Student: A binder has to cover a target's greasy patches while compensating every charged or polar group it strips of water. How can a small helical protein manage both on this bacterial PPC domain-containing protein?

The target sequence is: MKVKKHSGGYLVRLERGEEVTETLTGFLKKYDIQSGTVSGIGGIADADLGFYDLPSKTYLHKTIPGNLELIIYSGNITLVDGEPFIHAHAVVSGKDYKAYAGHFFNAEVAITGEFTIQPSDWVVHRRLDEVTGLKLMGI

The starting minibinder is: SRALDRAVAEFAKDFPNAAALLRELIRRYGGAKTPEQRRKQRFRILYWIRSSGGSARDHERILDAEDAQ

Structure prediction before any mutation:
Amino acid sequence: MKVKKHSGGYLVRLERGEEVTETLTGFLKKYDIQSGTVSGIGGIADADLGFYDLPSKTYLHKTIPGNLELIIYSGNITLVDGEPFIHAHAVVSGKDYKAYAGHFFNAEVAITGEFTIQPSDWVVHRRLDEVTGLKLMGI
Amino acid sequence: SRALDRAVAEFAKDFPNAAALLRELIRRYGGAKTPEQRRKQRFRILYWIRSSGGSARDHERILDAEDAQ
């Protein structure tokens, strides 16, 4: 991982072999980032995507195998149980240009991951919402 | 293991439809042989529990049962 700080936040480059969610979450903890936004693009492999099935209150889960374009990664950073948590959705595509989208669980960096992180000065905690079964922003 | 099965069953009381996915994640990564593979497995389980409304206590319970085997 390579990092460049600027006035609005951080430019973060993930390297081949790094796990996207784990590496970004490790960065947030190291730099004491408790809230903000994260977005990026890149070349990844074996993307774990989800769809929240509201009737069952669980994520359906699918792994998209092989090398993929990370077309969109869009997320926010909040606290869950006092620790930084990334809630992100992504669009990925393979060499057939077919798009797959959903809640982003993880992927391995195959080429590069190019992320921007904009810290917020407000602390946002997530709390369990009984109706949905999800931890929602407590704002 | 029986400890792991009990921990997953306890999680399933609060999240009954999620238990099958949790078992699949544990099975997929249950053969972790290296510190790196084990670290990846622990993070995936943690992230999934947090995404599914689970608590830090649910995470600890499942990882303690996994570490005991």

Tutor: Substitutions let us explore that, with each round compared against the current lead. All structures and binding verdicts here come from computation, not experiment. The starting design, our first lead, has no reliably predicted position on the target.

Student: What does G54T do in the binder's loop?

Tutor: Predicted binding is weaker. Threonine restricts a backbone that glycine leaves flexible, which might strain the loop, but neither version docks convincingly, so contacts cannot confirm this.

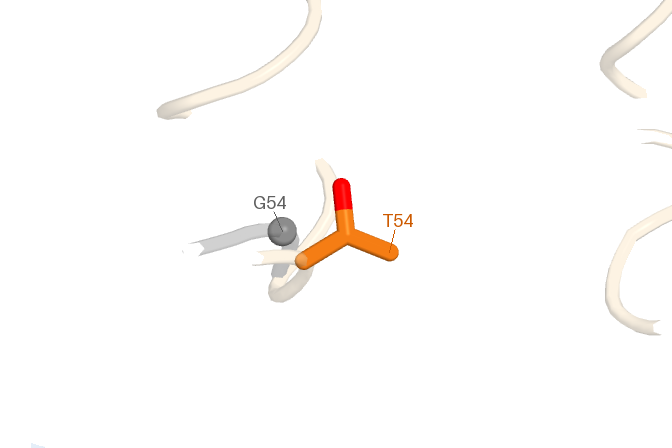
The binder's G54T has no target residue near enough to draw; close-ups show old side chains in gray, new ones in orange and target residues in blue. The close-ups each come from a single predicted structure, whose polar contacts are dashed; the text follows the consensus of the predictions, so the two can differ.

Student: And Y47K, in helix 3?

Tutor: It is predicted to destabilize the complex. A broad aromatic ring gives way to a flexible, charged chain, though the placement is too uncertain to say what the ring was touching.

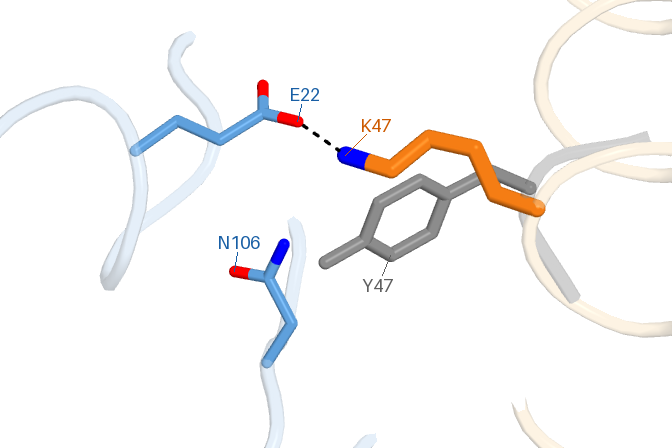
Y47K, with the old binder laid onto the new pose, is shown with target E22 and N106.

Student: Suppose R28T, F43K, S51I and S55H come together?

Tutor: Predicted binding weakens. These span helix 2, helix 3 and the following loop, and without a dependable pose or separate variants, none can be singled out.

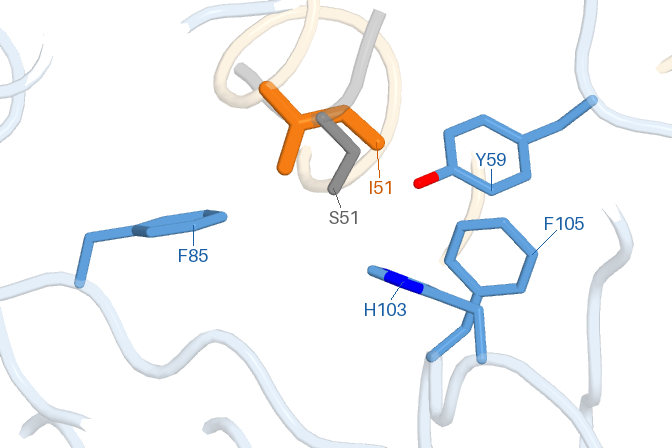
S51I is shown with target Y59, F85, H103 and F105.

Student: What about A18V, in helix 2?

Tutor: Predicted binding is essentially unchanged. Valine adds a little hydrophobic bulk, but the binder still finds no definite placement, and the starting design remains the lead.

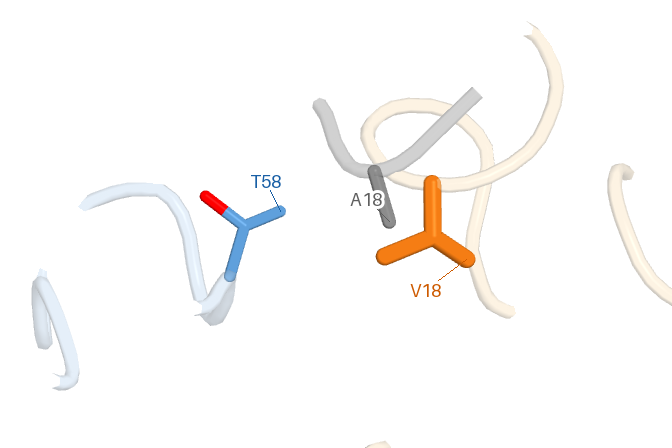
A18V is shown with target T58.

Student: How do A18N, F43H, S51D and G54D fare as a group?

Tutor: Together they are predicted to destabilize the complex. All four add polarity, and the aspartates add negative charge, which is costly to bury. The docking remains too uncertain to test that explanation.

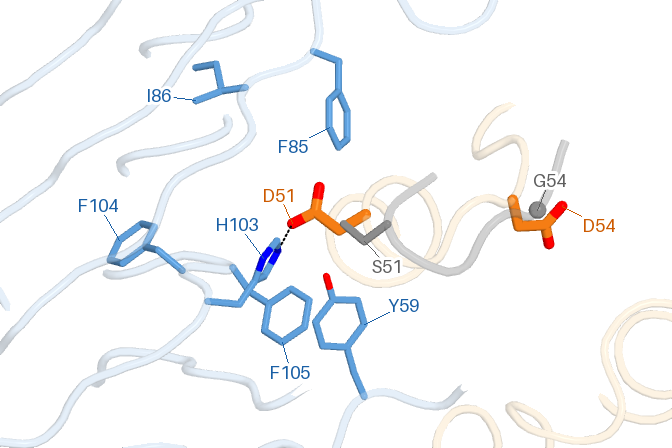
S51D and G54D are shown with target Y59, F85, I86, H103, F104 and F105.

Student: What happens with S51K alone?

Tutor: Binding is predicted to be weaker. A small helix 3 side chain becomes long and positive, but with no trustworthy pose, I cannot tell whether size or charge matters.

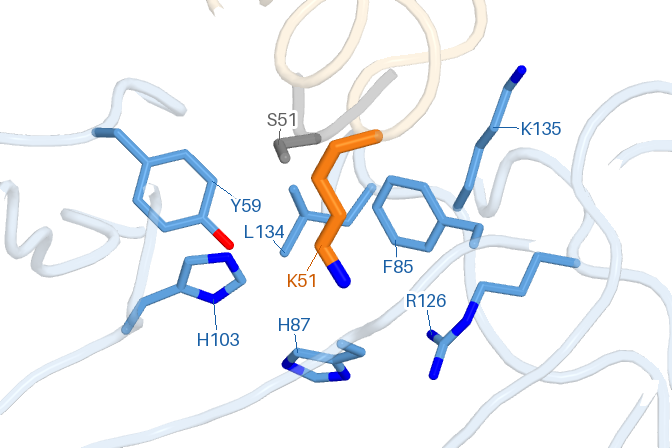
S51K is shown with target residues including Y59, F85, H103 and L134.

Student: And its neighbor, R50L?

Tutor: Predicted binding is far stronger, and this becomes the current lead. The binder now takes a well-defined position, with L50 on helix 3 resting against the target's strand residues V80 and F85. Leucine probably suits this hydrophobic patch because it covers it without bringing along arginine's charge, which needs water or a polar partner.

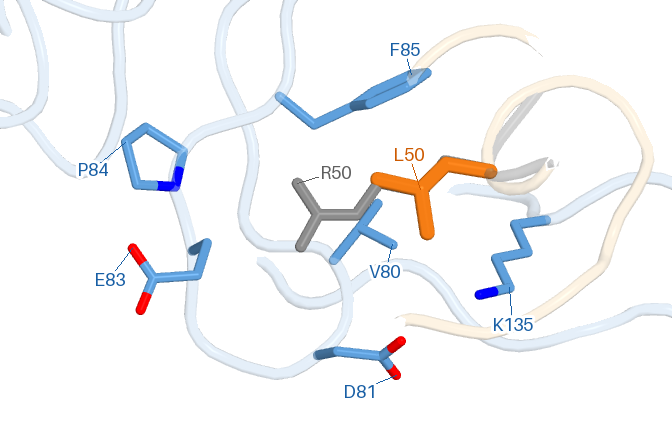
R50L is shown with target residues including V80 and F85.

Student: What does the reverse kind of exchange, L21R, do in helix 2?

Tutor: It is predicted to stabilize the complex, so it joins L50 in the lead. Leucine lay against the target's H61. Arginine keeps that contact and adds a salt bridge to the target's D48. The likely difference from position 50 is that here the positive charge has an acidic partner within reach.

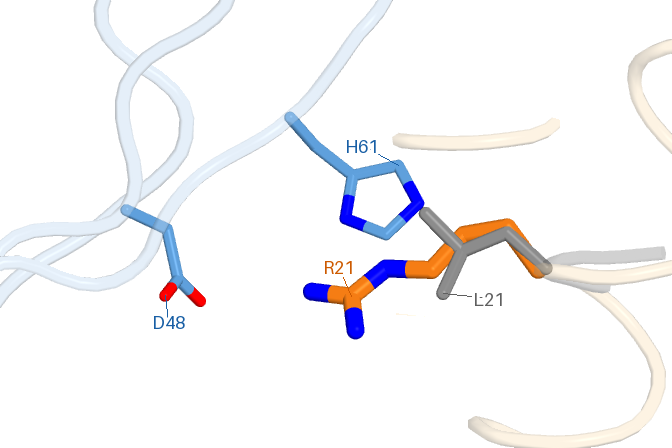
L21R is shown with target D48 and H61.

Student: What about K40R, in helix 3?

Tutor: Predicted binding stays about level, and the lead keeps lysine. Either side chain hydrogen-bonds to the backbone of the target's G17, lies against E19 and forms a salt bridge with E108. A long, positive side chain appears sufficient in both forms.

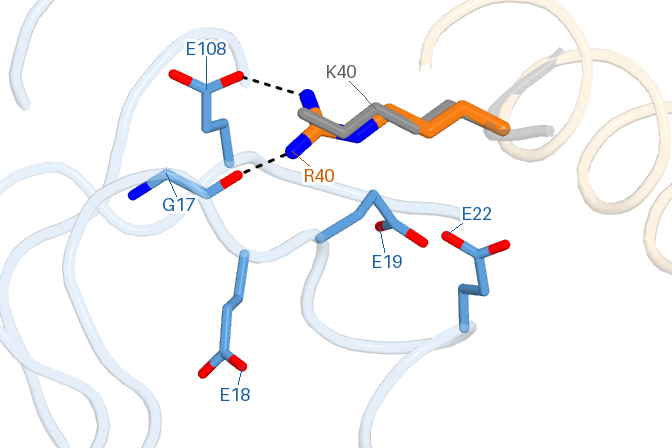
K40R is shown with target G17, E18, E19, E22 and E108.

Student: How does the combination A18L, F43Y, R44Q and S51A turn out?

Tutor: It is predicted to destabilize the complex greatly. Some contacts grow: binder L18 and A51 settle against target T58 and F85/F105 respectively, where the old residues only grazed the surface, and binder Y47 gains a hydrogen bond to target H103. Binder Y43 still meets target T21 and E22, but trades packing against T25 for a hydrogen bond.

Meanwhile, binder Q44 still touches target N106 but lacks arginine's hydrogen bond to it and salt bridge to E19. Binder R39 loses its packing against target E22, and binder W48 against target Y59. The losses may outweigh the gains, though no single substitution can be blamed.

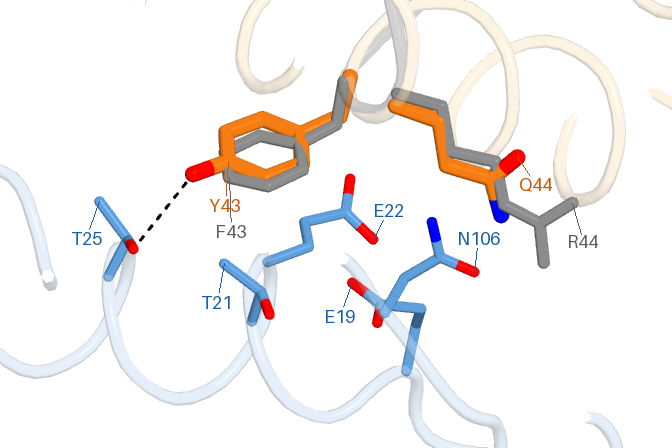
F43Y and R44Q are shown with target E19, T21, E22, T25 and N106.

Student: And N17Y, Y47D, S51L and S55Y together?

Tutor: Predicted binding is much weaker, and the binder no longer docks reliably. In the lead, its N17 hydrogen-bonds with target S56 and T58, while S51 and S55 only brush the target. Its Y47 covers target T21, F85 and F105 and hydrogen-bonds to the backbone of I86. Aspartate seems poorly suited to that aromatic patch, but the three bulkier replacements could also contribute.

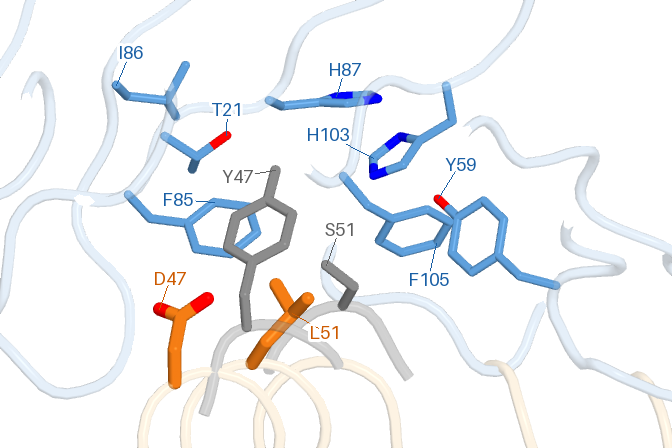
Y47D and S51L, laid onto the earlier design's pose, are shown with target residues including T21, F85, I86 and F105.

Student: What does F43N do by itself?

Tutor: The complex is predicted to be greatly destabilized. Phenylalanine on binder helix 3 spans T21, E22 and T25 on a target helix. Asparagine reaches only E22, although it adds a hydrogen bond there. That bond apparently cannot replace the ring's broad coverage, even over polar residues, whose side chains also offer carbon surface.

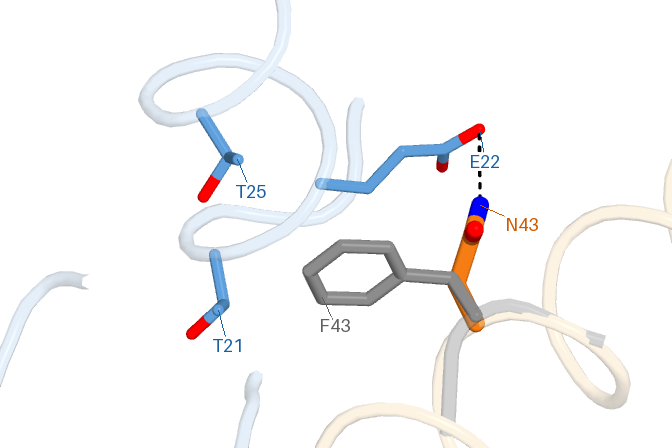
F43N is shown with target T21, E22 and T25.

Student: What about A56K, in helix 4?

Tutor: Predicted binding hardly moves, so alanine stays. Lysine preserves the backbone hydrogen bond and packing with target D81 and adds a salt bridge to target E83. That pair may gain little because water competes for both charges and the flexible lysine must be held still.

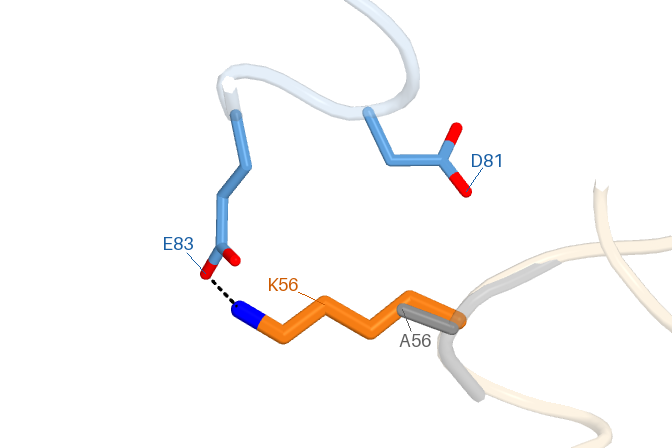
A56K is shown with target D81 and E83.

Student: And Y47L?

Tutor: It is predicted to destabilize the complex. Leucine still touches target T21, F85 and F105, but has no hydroxyl to bond with the backbone of I86. Elsewhere, binder R21 gains a hydrogen bond to target H61, while binder R39 loses packing with target E22 and binder K40 its salt bridge to target E108. I infer that tyrosine's ring and hydroxyl together seat helix 3 better, which also fits the earlier lysine and aspartate variants.

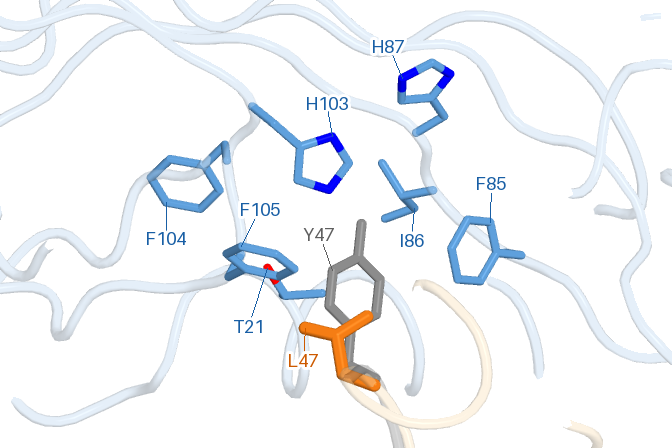
Y47L is shown with target residues including T21, F85, I86 and F105.

Student: What comes of N17H, I26V, E36D and H59F?

Tutor: Predicted binding is stronger, and all four enter the lead. On helix 2, histidine keeps the packing and backbone hydrogen bond with target T58, and rests against target S56 where asparagine hydrogen-bonded to its backbone. Binder positions 26, 36 and 59, in helices 2, 3 and 4, make no persistent target contact before or after. They might affect the binder's own fold, so histidine cannot take sole credit.

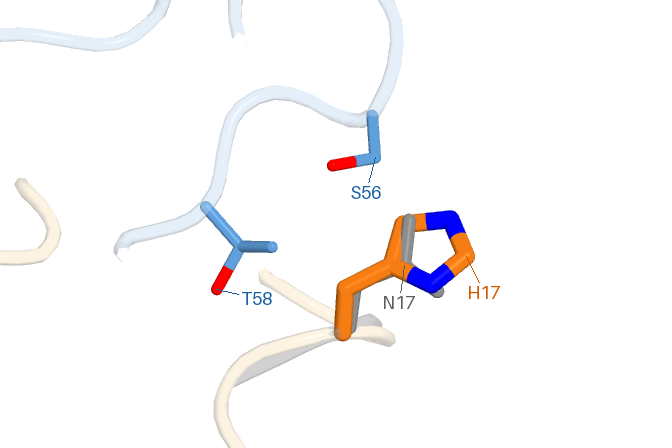
N17H is shown with target S56 and T58.

Student: How about R39K, in helix 3?

Tutor: Binding is predicted to be far weaker. Arginine lies along target E22 and forms a salt bridge with it, whereas lysine scarcely reaches it. Binder A56 also loses its hold on target D81, although binder R44 picks up a salt bridge to target E19 that the current lead lacks. Arginine's longer reach and flat charged group probably matter here, in a way they did not at position 40.

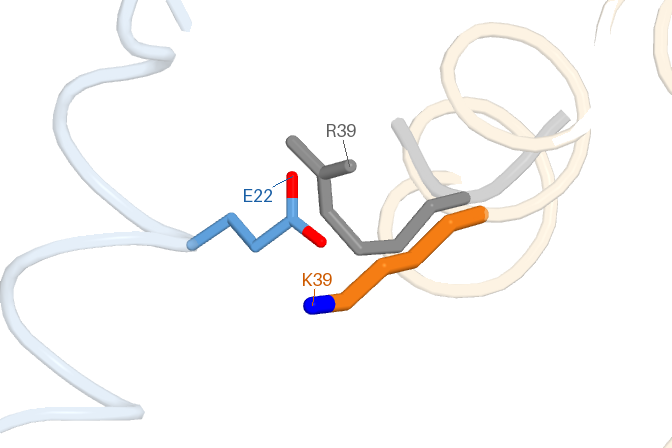
R39K is shown with target E22.

Student: And A56S?

Tutor: Predicted binding is much the same, and the lead keeps alanine. Serine adds a hydrogen bond to target D81 while retaining the backbone bond and packing. Alanine, lysine and serine all share those two contacts, suggesting that the extra polar interactions count for little.

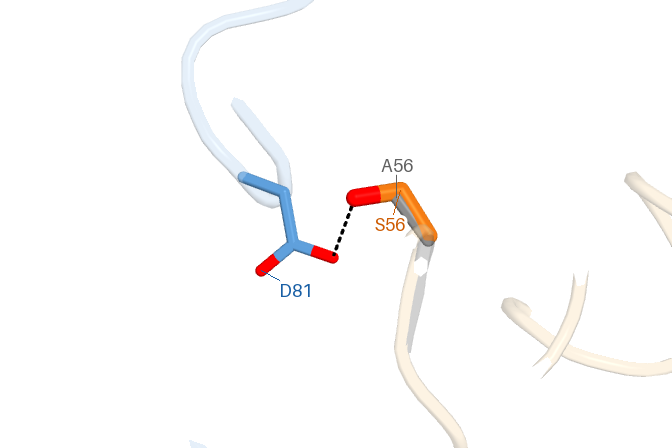
A56S is shown with target D81.

Student: Which design comes out best overall?

Tutor: The one carrying N17H, L21R, I26V, E36D, R50L and H59F. Its predicted binding is far stronger than the starting design's, and its interface is modelled with confidence.

Its sequence is: SRALDRAVAEFAKDFPHAAARLRELVRRYGGAKTPDQRRKQRFRILYWILSSGGSARDFERILDAEDAQ

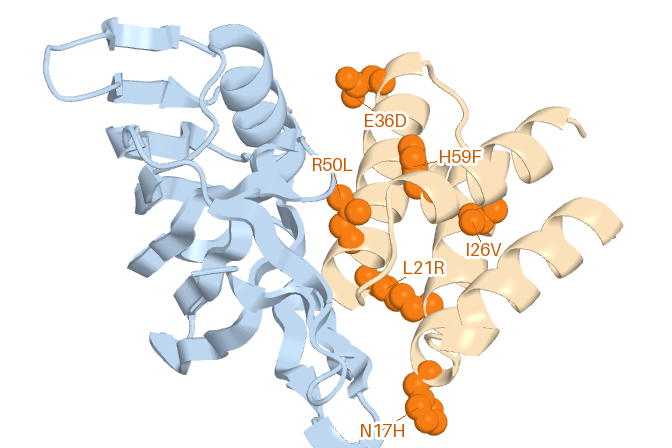
The final complex shows the target in pale blue and the binder in pale orange, with side chains that differ from the start as orange spheres.

Student: So what does this target want from a binder?

Tutor: The predictions favor a hydrophobic face on binder helix 3. That means leucine at 50 against target V80 and F85, phenylalanine at 43 across T21, E22 and T25, and tyrosine at 47 covering F85 and F105 while bonding to the I86 backbone. Binder W48 adds contact with target Y59 and F105, though it is never varied.

Around that face, they favor positive side chains with acidic partners: arginine at 21 for target D48, arginine at 39 for E22, and lysine or arginine at 40 for E108. Binder H17, G54 and A56 make backbone hydrogen bonds to target T58, K135 and D81 respectively, and binder R44 rests on target N106.

They disfavor arginine at 50, a small polar residue at 43, leucine or lysine at 47, and lysine at 39. Threonine at 54 and lysine at 51 also fare worse, though only in a design without a settled pose. Extra polar contacts at 56 bring no clear predicted gain, and are no reason to expect that any added bond will strengthen binding.